Antibody edits at the surface of an Acinetobacter DUF1064 protein

The antibody Fv covered a surface of the Acinetobacter DUF1064 domain-containing protein made up of two strands and their connecting turn, flanked by a loop and the end of a helix. Nothing was measured experimentally; all structures and binding effects were computational predictions.

Target sequence: MTNLRITATQALKAGLGPRFGVKTKSGKRKKKPKYGNKRVTNQFGTFDSLKEYRHFLKLKMREEAGEIRDLQHHVVFELAPKIKYSDAERATPALRYEADFSYWIGTDYIVEDVKSEITRENTVYKMKRHLMLVVHGIEVKEI

Starting Fv: VH: QITLKESGPTLVKPTQTLTLTCTVSGFDLLGARIHWIRQPPGKALEWLGVIPGPRLKRYNAAFMSRLTITKDNSKNQVVLTMNNMDPVDTATYYCARMYTVDSDKSYWGQGTLVTVSS VL: DIQMTQSPSSLSASVGDRVTITCKASQDIIKYLAWYQQKPGKAPKLLIYDASKRQTGVPDRFSGSGYGTDFTFTISSLQPEDIATYFCQQLYSDSVTFGQGTKLEIK

Predicted complex (target, then binder):
């Protein structure tokens, strides 16, 4: 696949927003914007909201300045293993939590999730955030 | 009142395993980051490791092959286990909630001297 | 590991003197440097964090400065109760390292 609709050269030129408009033929990734559903897709990845993307840029600047290390986006934690209930045909998948960001400052591992007020009230999210603290000793920061 | 207190044997023989317990009060141990540090007599402090949670432990590379730190939130205890003790491991051992980017406070236990000799 | 080198290793000064101790990191640690005071038989006490910020309750005569690799700790007017060993500590990397200490005595 011409993954590289913006080949290596194009990716380098698109590392900064304005230089990004240069078209290349690296395949079929011409343009798959996610307007209308508030997603943001660009050379840094896919972000579920503009708020998430703005926070990523802020963290990325701090990483480039050396203030934080090993910035990761969309980090998955296992909360419980896959199980099979005696009355089920199929196993229930492992319980997992996907955080928006993780990074290090010194020996401190920081895990962040960018949340709207409505999403913060979601019962499944609240249960998983609780389990992150119990299972991993991580208090997820809400942004 | 936040307190940390180290407890355990003060004398161990070479090759034995040391187990020290840090008992904390005045804060919720769940999610807290507790460090173990030691100081050989007349020498600099040596960091041993830190435990925020079971999967996020960090150990000093020089000790990681014989060092285990565990945390029991229900008992407010953090436990240091160090295998194959040697006379050079004679030191005062501290547990601490140290200064971090998330906390401007530092709380240390009083320390416990562990002597390793025949 | 990030090595922390203090200077001097020992120091003798009179009451009222300005005392300066330096700490050099083997690599850039930004501002993630702390200074501790340790009296004989006692646990270390944090004085300065983030290179320059005083811990609550620490007298104004204690100060710190620096960024990157070179850091300075100052006692503006030495008092008799300041006899102690002073350590720097980095908390930038995924391990913690301490300076070897500076033993401060009163003439």
């Amino acid at each position: 696949m011409t993954n590289l609709r913006i080949t290596a050269t194009q990716a380098l030129k698109a590392g900064l927003g304005p230089r990004f408009g240069v078209k290349t033929k690296s395949g079929k990734r011409k343009k798959k914007p996610k307007y209308g559903n508030k997603r943001v897709t660009n050379q840094f990845g896919t972000f579920d909201s503009l708020k998430e993307y703005r926070h990523f840029l802020k963290l990325k600047m701090r990483e480039e300045a050396g203030e934080i290390r090993d910035l990761q986006h969309h980090v998955v934690f296992e909360l419980a293993p896959k199980i099979k209930y005696s009355d089920a045909e199929r196993a229930t998948p492992a319980l997992r939590y996907e955080a928006d960001f993780s990074y290090w400052i010194g020996t401190d591992y920081i895990v962040e999730d960018v949340k709207s007020e409505i999403t913060r009230e979601n019962t499944v999210y609240k249960m998983k955030r609780h389990l992150m603290l119990v299972v991993h000793g991580i208090e997820v920061k809400e942004i | 009142q936040i307190t940390l207190k180290e407890s355990g044997p003060t004398l161990v023989k070479p090759t034995q395993t040391l187990t020290l317990t840090c008992t904390v009060s005045g804060f919720d141990l769940l999610g807290a980051r507790i460090h173990w540090i030691r100081q050989p007599p007349g020498k600099a402090l040596e960091w041993l490791g830190v435990i925020p949670g079971p999967r996020l432990k960090r150990y000093n590379a020089a000790f990681m092959s014989r060092l285990t730190i565990t945390k029991d939130n229900s008992k407010n205890q953090v436990v240091l286990t160090m295998n194959n003790m040697d006379p050079v491991d004679t030191a005062t051992y501290y547990c601490a909630r140290m200064y971090t980017v998330d906390s401007d406070k530092s709380y240390w236990g009083q320390g416990t001297l562990v002597t390793v000799s025949s | 590991d990030i090595q922390m080198t203090q200077s001097p290793s020992s120091l003798s000064a009179s009451v009222g003197d300005r005392v300066t101790i330096t700490c050099k990191a083997s690599q850039d640690i930004i501002k993630y440097l702390a200074w501790y005071q340790q009296k004989p038989g006692k646990a270390p006490k944090l004085l300065i964090y983030d290179a320059s910020k005083r811990q609550t309750g620490v007298p104004d005569r204690f100060s710190g400065s620096g960024y990157g690799t070179d850091f300075t700790f100052t006692i503006s007017s030495l008092q008799p109760e300041d006899i102690a060993t002073y350590f720097c500590q980095q908390l930038y990397s995924d391990s913690v390292t301490f300076g070897q200490g500076t033993k401060l005595e009163i003439k």

Binder residues are marked HC (heavy chain) or LC (light chain) and numbered sequentially along each chain; unmarked residues belong to the target. Initially, HC R33 formed a salt bridge with D108, while HC W47 and HC V50 rested against T107 in the turn. HC L30 met the helix at L133 and V134, and LC Y32 and LC Y92 hydrogen-bonded to the loop backbone at E67 and G66.

The first design combined HC P54N and HC R55G in CDR-H2 with HC M98T and LC I30N, and it ranked worse than the start. HC P54 had lain against H136 and LC I30 against G66, while the other two lacked stable contacts. No reliable pose emerged to explain the decline.

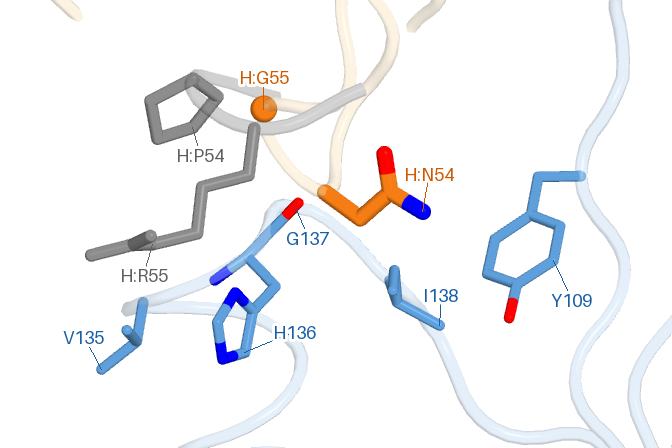
HC P54N and HC R55G are overlaid on the earlier pose near V135 and H136, with old side chains gray, new ones orange and target residues blue. Only one of the repeated predictions is pictured each time, with dashes for its possible hydrogen bonds; the text counts only contacts that most of the models share.

A design with HC G31S, HC P54Y, HC R55T and LC S93E also scored below the start. HC G31 had grazed L133 and G137, and LC S93 the turn. Larger side chains may have crowded these sites, but the pose was too uncertain to tell.

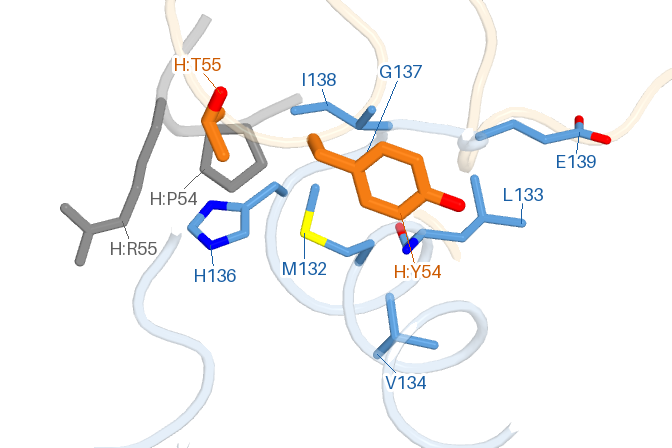
HC P54Y and HC R55T are placed on the earlier pose near L133, H136 and G137.

Pairing HC L30I in CDR-H1 with HC P52N in CDR-H2 gave a design that ranked far better and became the current lead. Isoleucine covered L133 and V134 as leucine had, and asparagine, like proline, only brushed G137. The binder shifted, losing the packing of HC V50 on T107 and HC T100 on D108. These contacts did not explain so large a gain.

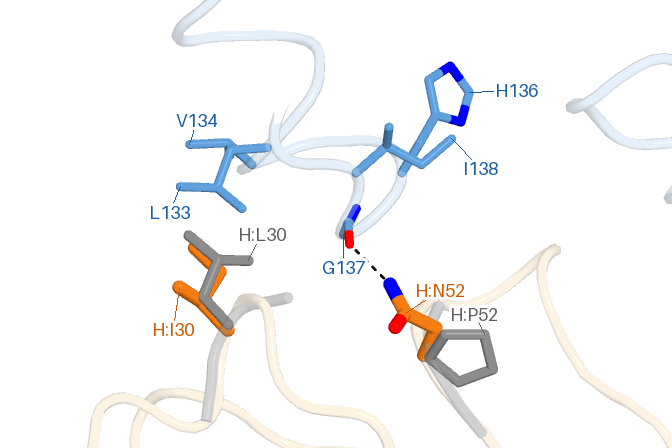
HC L30I and HC P52N appear near L133, V134 and G137, with the old binder on the new pose.

With HC G31P, HC T100V, LC L91K and LC V96P added, the design scored above the current lead and replaced it. The prolines turned glancing contacts into packing, HC P31 on L133 and LC P96 on T107. In CDR-H3, HC V100 kept the I105 contact and a backbone hydrogen bond to D108, and packed against D108 in place of G106; LC K91 remained marginal. HC V50 regained T107 and HC V101 reached I110, although HC I30 left V134. Closer nonpolar packing plausibly helped, but no edit was isolated.

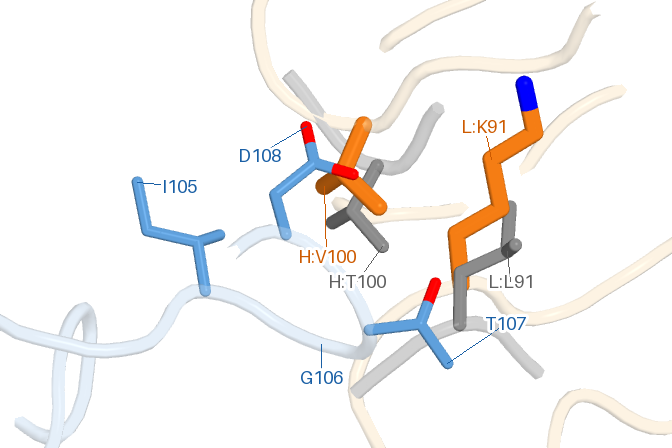
HC T100V and LC L91K are shown beside I105, G106, T107 and D108.

HC R33K, in CDR-H1, ranked about level with the current lead and was not retained. Lysine preserved the D108 salt bridge and bonded to the backbone of T107 instead of Y109, while HC V101 lost I110. Either cation appeared to suit this acidic site.

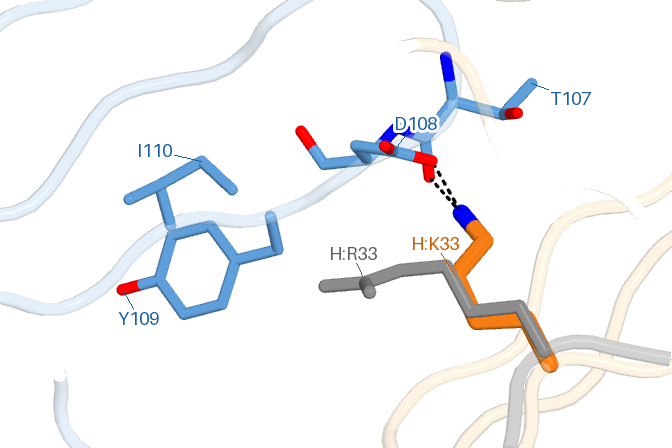
HC R33K is shown with T107, D108 and Y109.

The reversion HC I30L left the score essentially unchanged, so isoleucine stayed. Leucine touched V134 as well as L133, to no evident benefit. This suggested that HC P52N had driven the earlier large gain, although the background now differed.

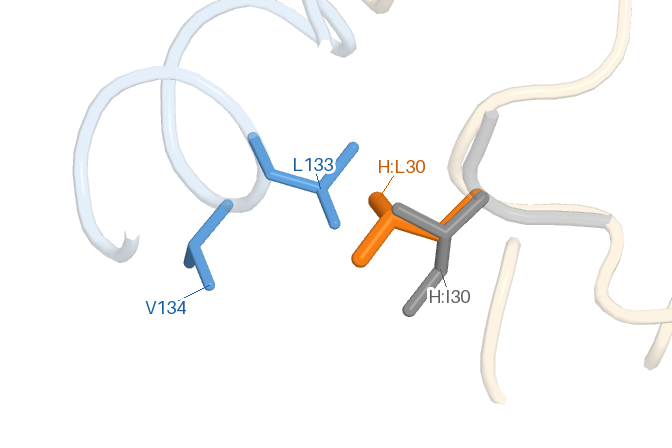
HC I30L appears beside L133 and V134, with the old binder on the new pose.

By the model, HC V101R was about as likely to bind as the current lead, and it was set aside. Valine's I110 contact and backbone bond to D108 gave way to packing on I105, with the new charge near the similarly charged R62. HC P54 gained contact with H136, perhaps compensating.

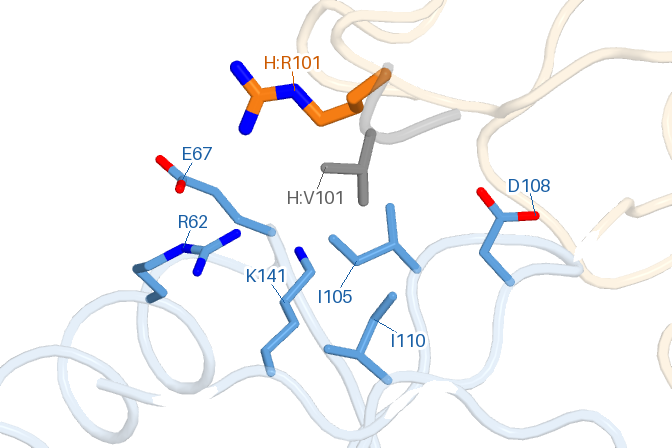
HC V101R is shown among R62, I105, D108 and I110.

In CDR-L1, LC Y32K made no clear difference to the ranking and was dropped. Lysine lost tyrosine's bond to the E67 backbone and scarcely reached I105, while LC I30 settled against E67. The ring therefore seemed dispensable.

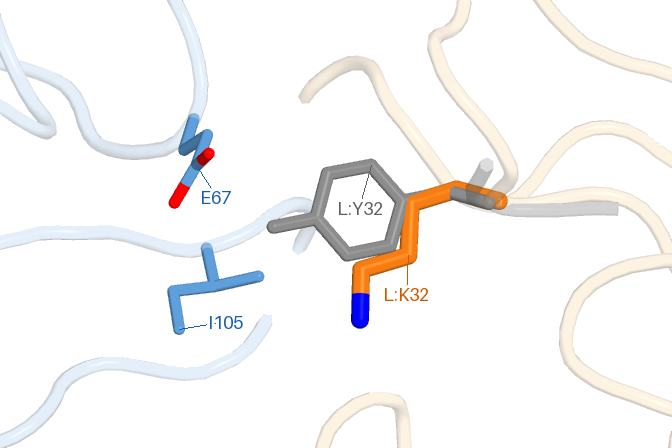
LC Y32K is shown beside E67 and I105.

HC R58M, in CDR-H2, scored alongside the current lead without displacing it. Methionine kept the W104 contact, added T107 in a shifted pose and removed a positive charge near R69. Any repulsion there had apparently cost little.

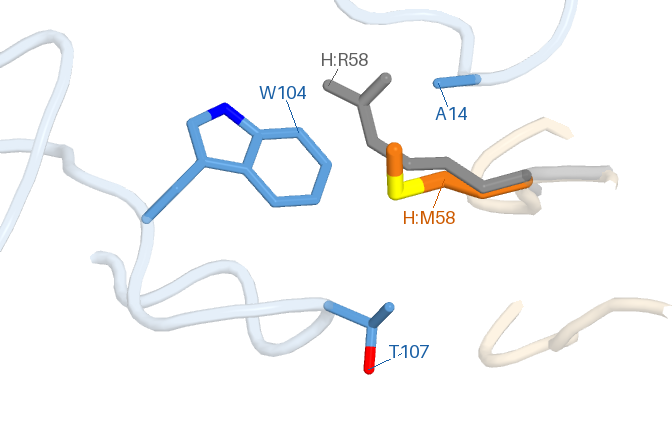
HC R58M appears near W104 and T107, with the old binder on the new pose.

The combination of HC N52S, HC L56W, HC Y99T and LC S93N was far inferior by the score. HC L56 had packed against W104 and Y109, whereas the others had made only light contacts. Tryptophan may have been too bulky, or the asparagine of CDR-H2 important, but no dependable pose distinguished these explanations.

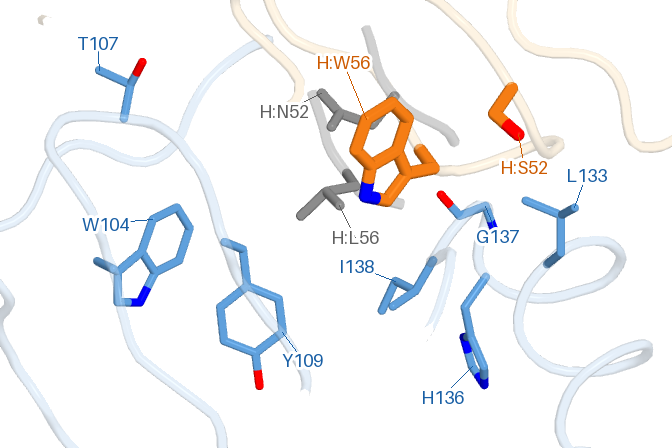
HC L56W and HC N52S are shown near W104, T107 and Y109.

Together, HC R33K, HC R58L, HC V100R and LC Y32R ranked much like the current lead, which stood. Lysine maintained the D108 salt bridge and bonded to T107, leucine covered W104 and T107, and LC R32 still bonded to the E67 backbone. HC R100 gave up valine's contacts and approached the positive K141, and the shifted pose separated HC V50 from T107. Gains and losses may have cancelled.

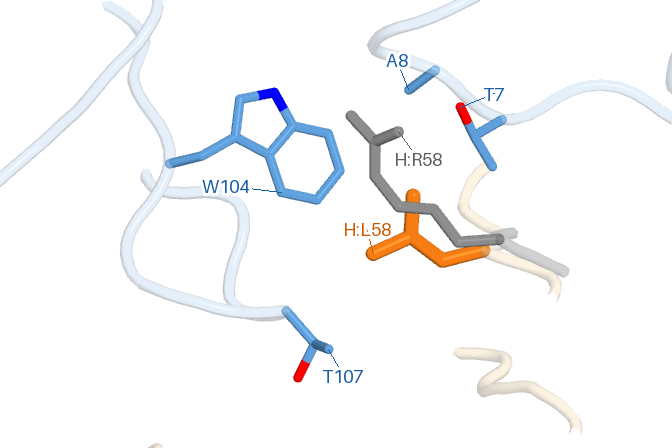
HC R58L appears beside W104 and T107, with the old binder on the new pose.

HC V100A with LC S93K made binding far less likely, by the model. Alanine held D108 but lost I105, and the CDR-L3 lysine grazed R69 and T107. The binder moved, gaining contacts at V135 and R69, but HC W47 and HC V50 left T107 and HC R33 lost its bond to Y109. Since the arginine variant had also lacked the I105 contact, the lysine or the wider loosening around the turn seemed a likelier cause.

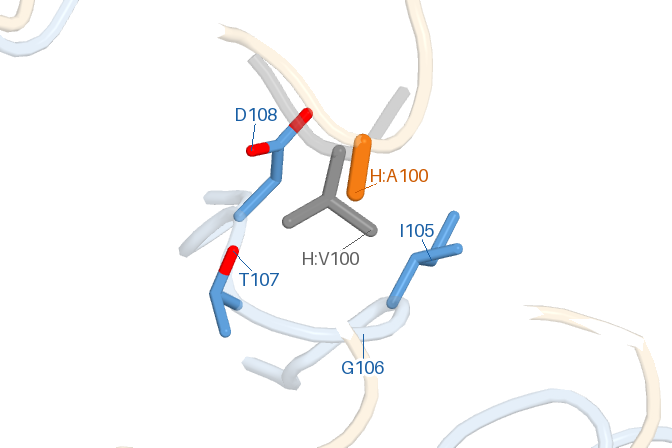
HC V100A appears near I105, T107 and D108, with the old binder on the new pose.

A design carrying HC R33Y and HC V100Q roughly tied with the current lead and was not adopted. Tyrosine retained the D108 packing and Y109 backbone bond without a salt bridge. Glutamine kept only valine's packing on D108, and HC W47 left T107. The charge pair thus appeared nonessential.

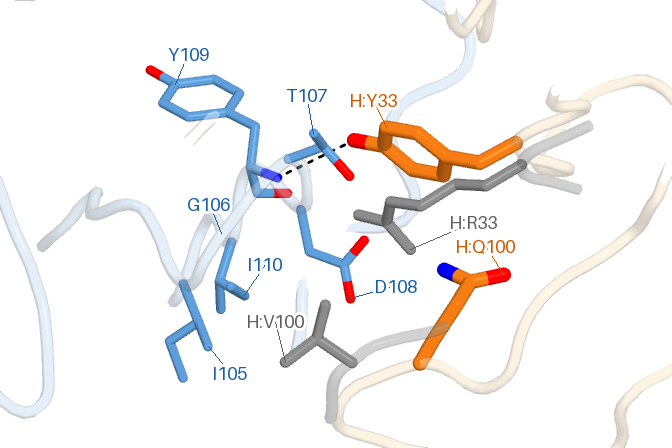
HC R33Y and HC V100Q are shown with I105, D108 and Y109.

The edits HC H35S, HC N52T, HC P54G and HC L56I together scored far below the current lead, and the complex could not be placed reliably. They altered light contacts at T107 and the helix end, along with the leucine against W104 and Y109. Both designs that replaced HC N52 and HC L56 had fared very poorly, implicating that pair without separating its members.

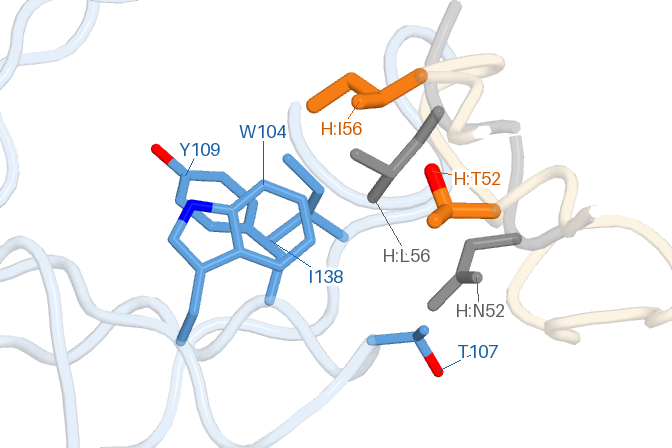
HC L56I and HC N52T are shown near W104, Y109 and I138.

HC I30M, HC P31V, LC Y32F and LC D94N produced a comparable score and were not carried forward. Both CDR-H1 replacements still covered L133, suggesting tolerance for varied nonpolar shapes, and LC N94 stayed peripheral. Phenylalanine, lacking a hydroxyl, lost the E67 hydrogen bond but lay against E67 and I105. LC I30 also reached E67, while LC Y92 lost its backbone bond with G106.

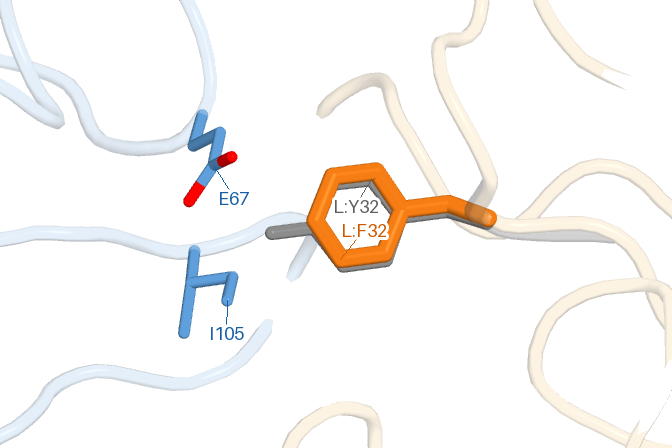
LC Y32F is shown beside E67 and I105.

HC P54N alone was superior by the score and became the current lead. Where proline had skimmed V135 and H136, asparagine bonded to the V135 backbone, packed against H136 and formed a backbone-to-backbone bond with it. HC N52 gained bonds to the T107 and Y109 backbones, and LC I30 met E67, although LC Y32 and LC Y92 lost bonds to the E67 and G106 backbones. Helix ends expose carbonyls, and asparagine probably suited them by supplying donors that proline lacks. The same edit had appeared in the first design, where its companions or the earlier background may have masked its value.

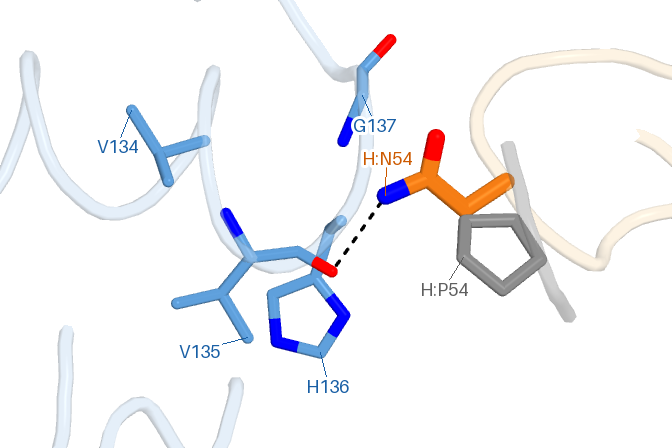
HC P54N is shown with V134, V135, H136 and G137.

This last design was the best overall and ranked far better than the start. It carried HC L30I, HC G31P, HC P52N, HC P54N, HC T100V, LC L91K and LC V96P.

Final Fv: VH: QITLKESGPTLVKPTQTLTLTCTVSGFDLIPARIHWIRQPPGKALEWLGVINGNRLKRYNAAFMSRLTITKDNSKNQVVLTMNNMDPVDTATYYCARMYVVDSDKSYWGQGTLVTVSS VL: DIQMTQSPSSLSASVGDRVTITCKASQDIIKYLAWYQQKPGKAPKLLIYDASKRQTGVPDRFSGSGYGTDFTFTISSLQPEDIATYFCQQKYSDSPTFGQGTKLEIK

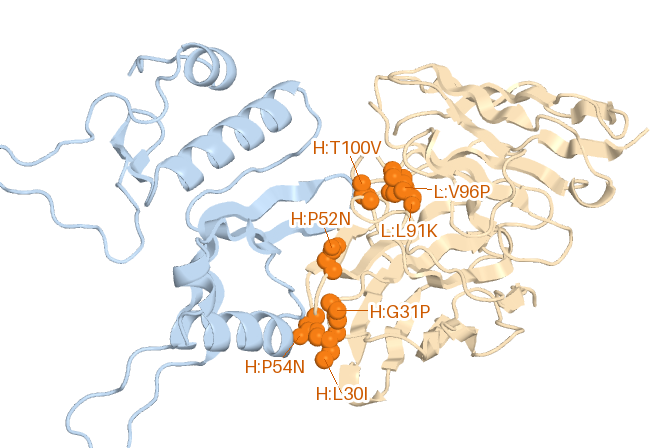
The final complex is shown with the target pale blue, the binder pale orange and side chains differing from the start as orange spheres.

The predictions favored a CDR-H2 that hydrogen-bonded to the target backbone, through HC N52 at T107 and Y109 and HC N54 at the helix end, with HC L56 against W104 and Y109. They also favored nonpolar residues at HC 30 and HC 31 over L133, and enclosure of T107 by HC W47, HC V50 and LC P96. D108 accepted arginine, lysine or tyrosine at HC 33, while HC 58, HC 101 and LC 32 tolerated different chemistries without gain. The changes to avoid, each seen only in combination, were replacing HC N52 and HC L56, putting tyrosine or glycine at HC 54, and pairing alanine at HC 100 with lysine at LC 93.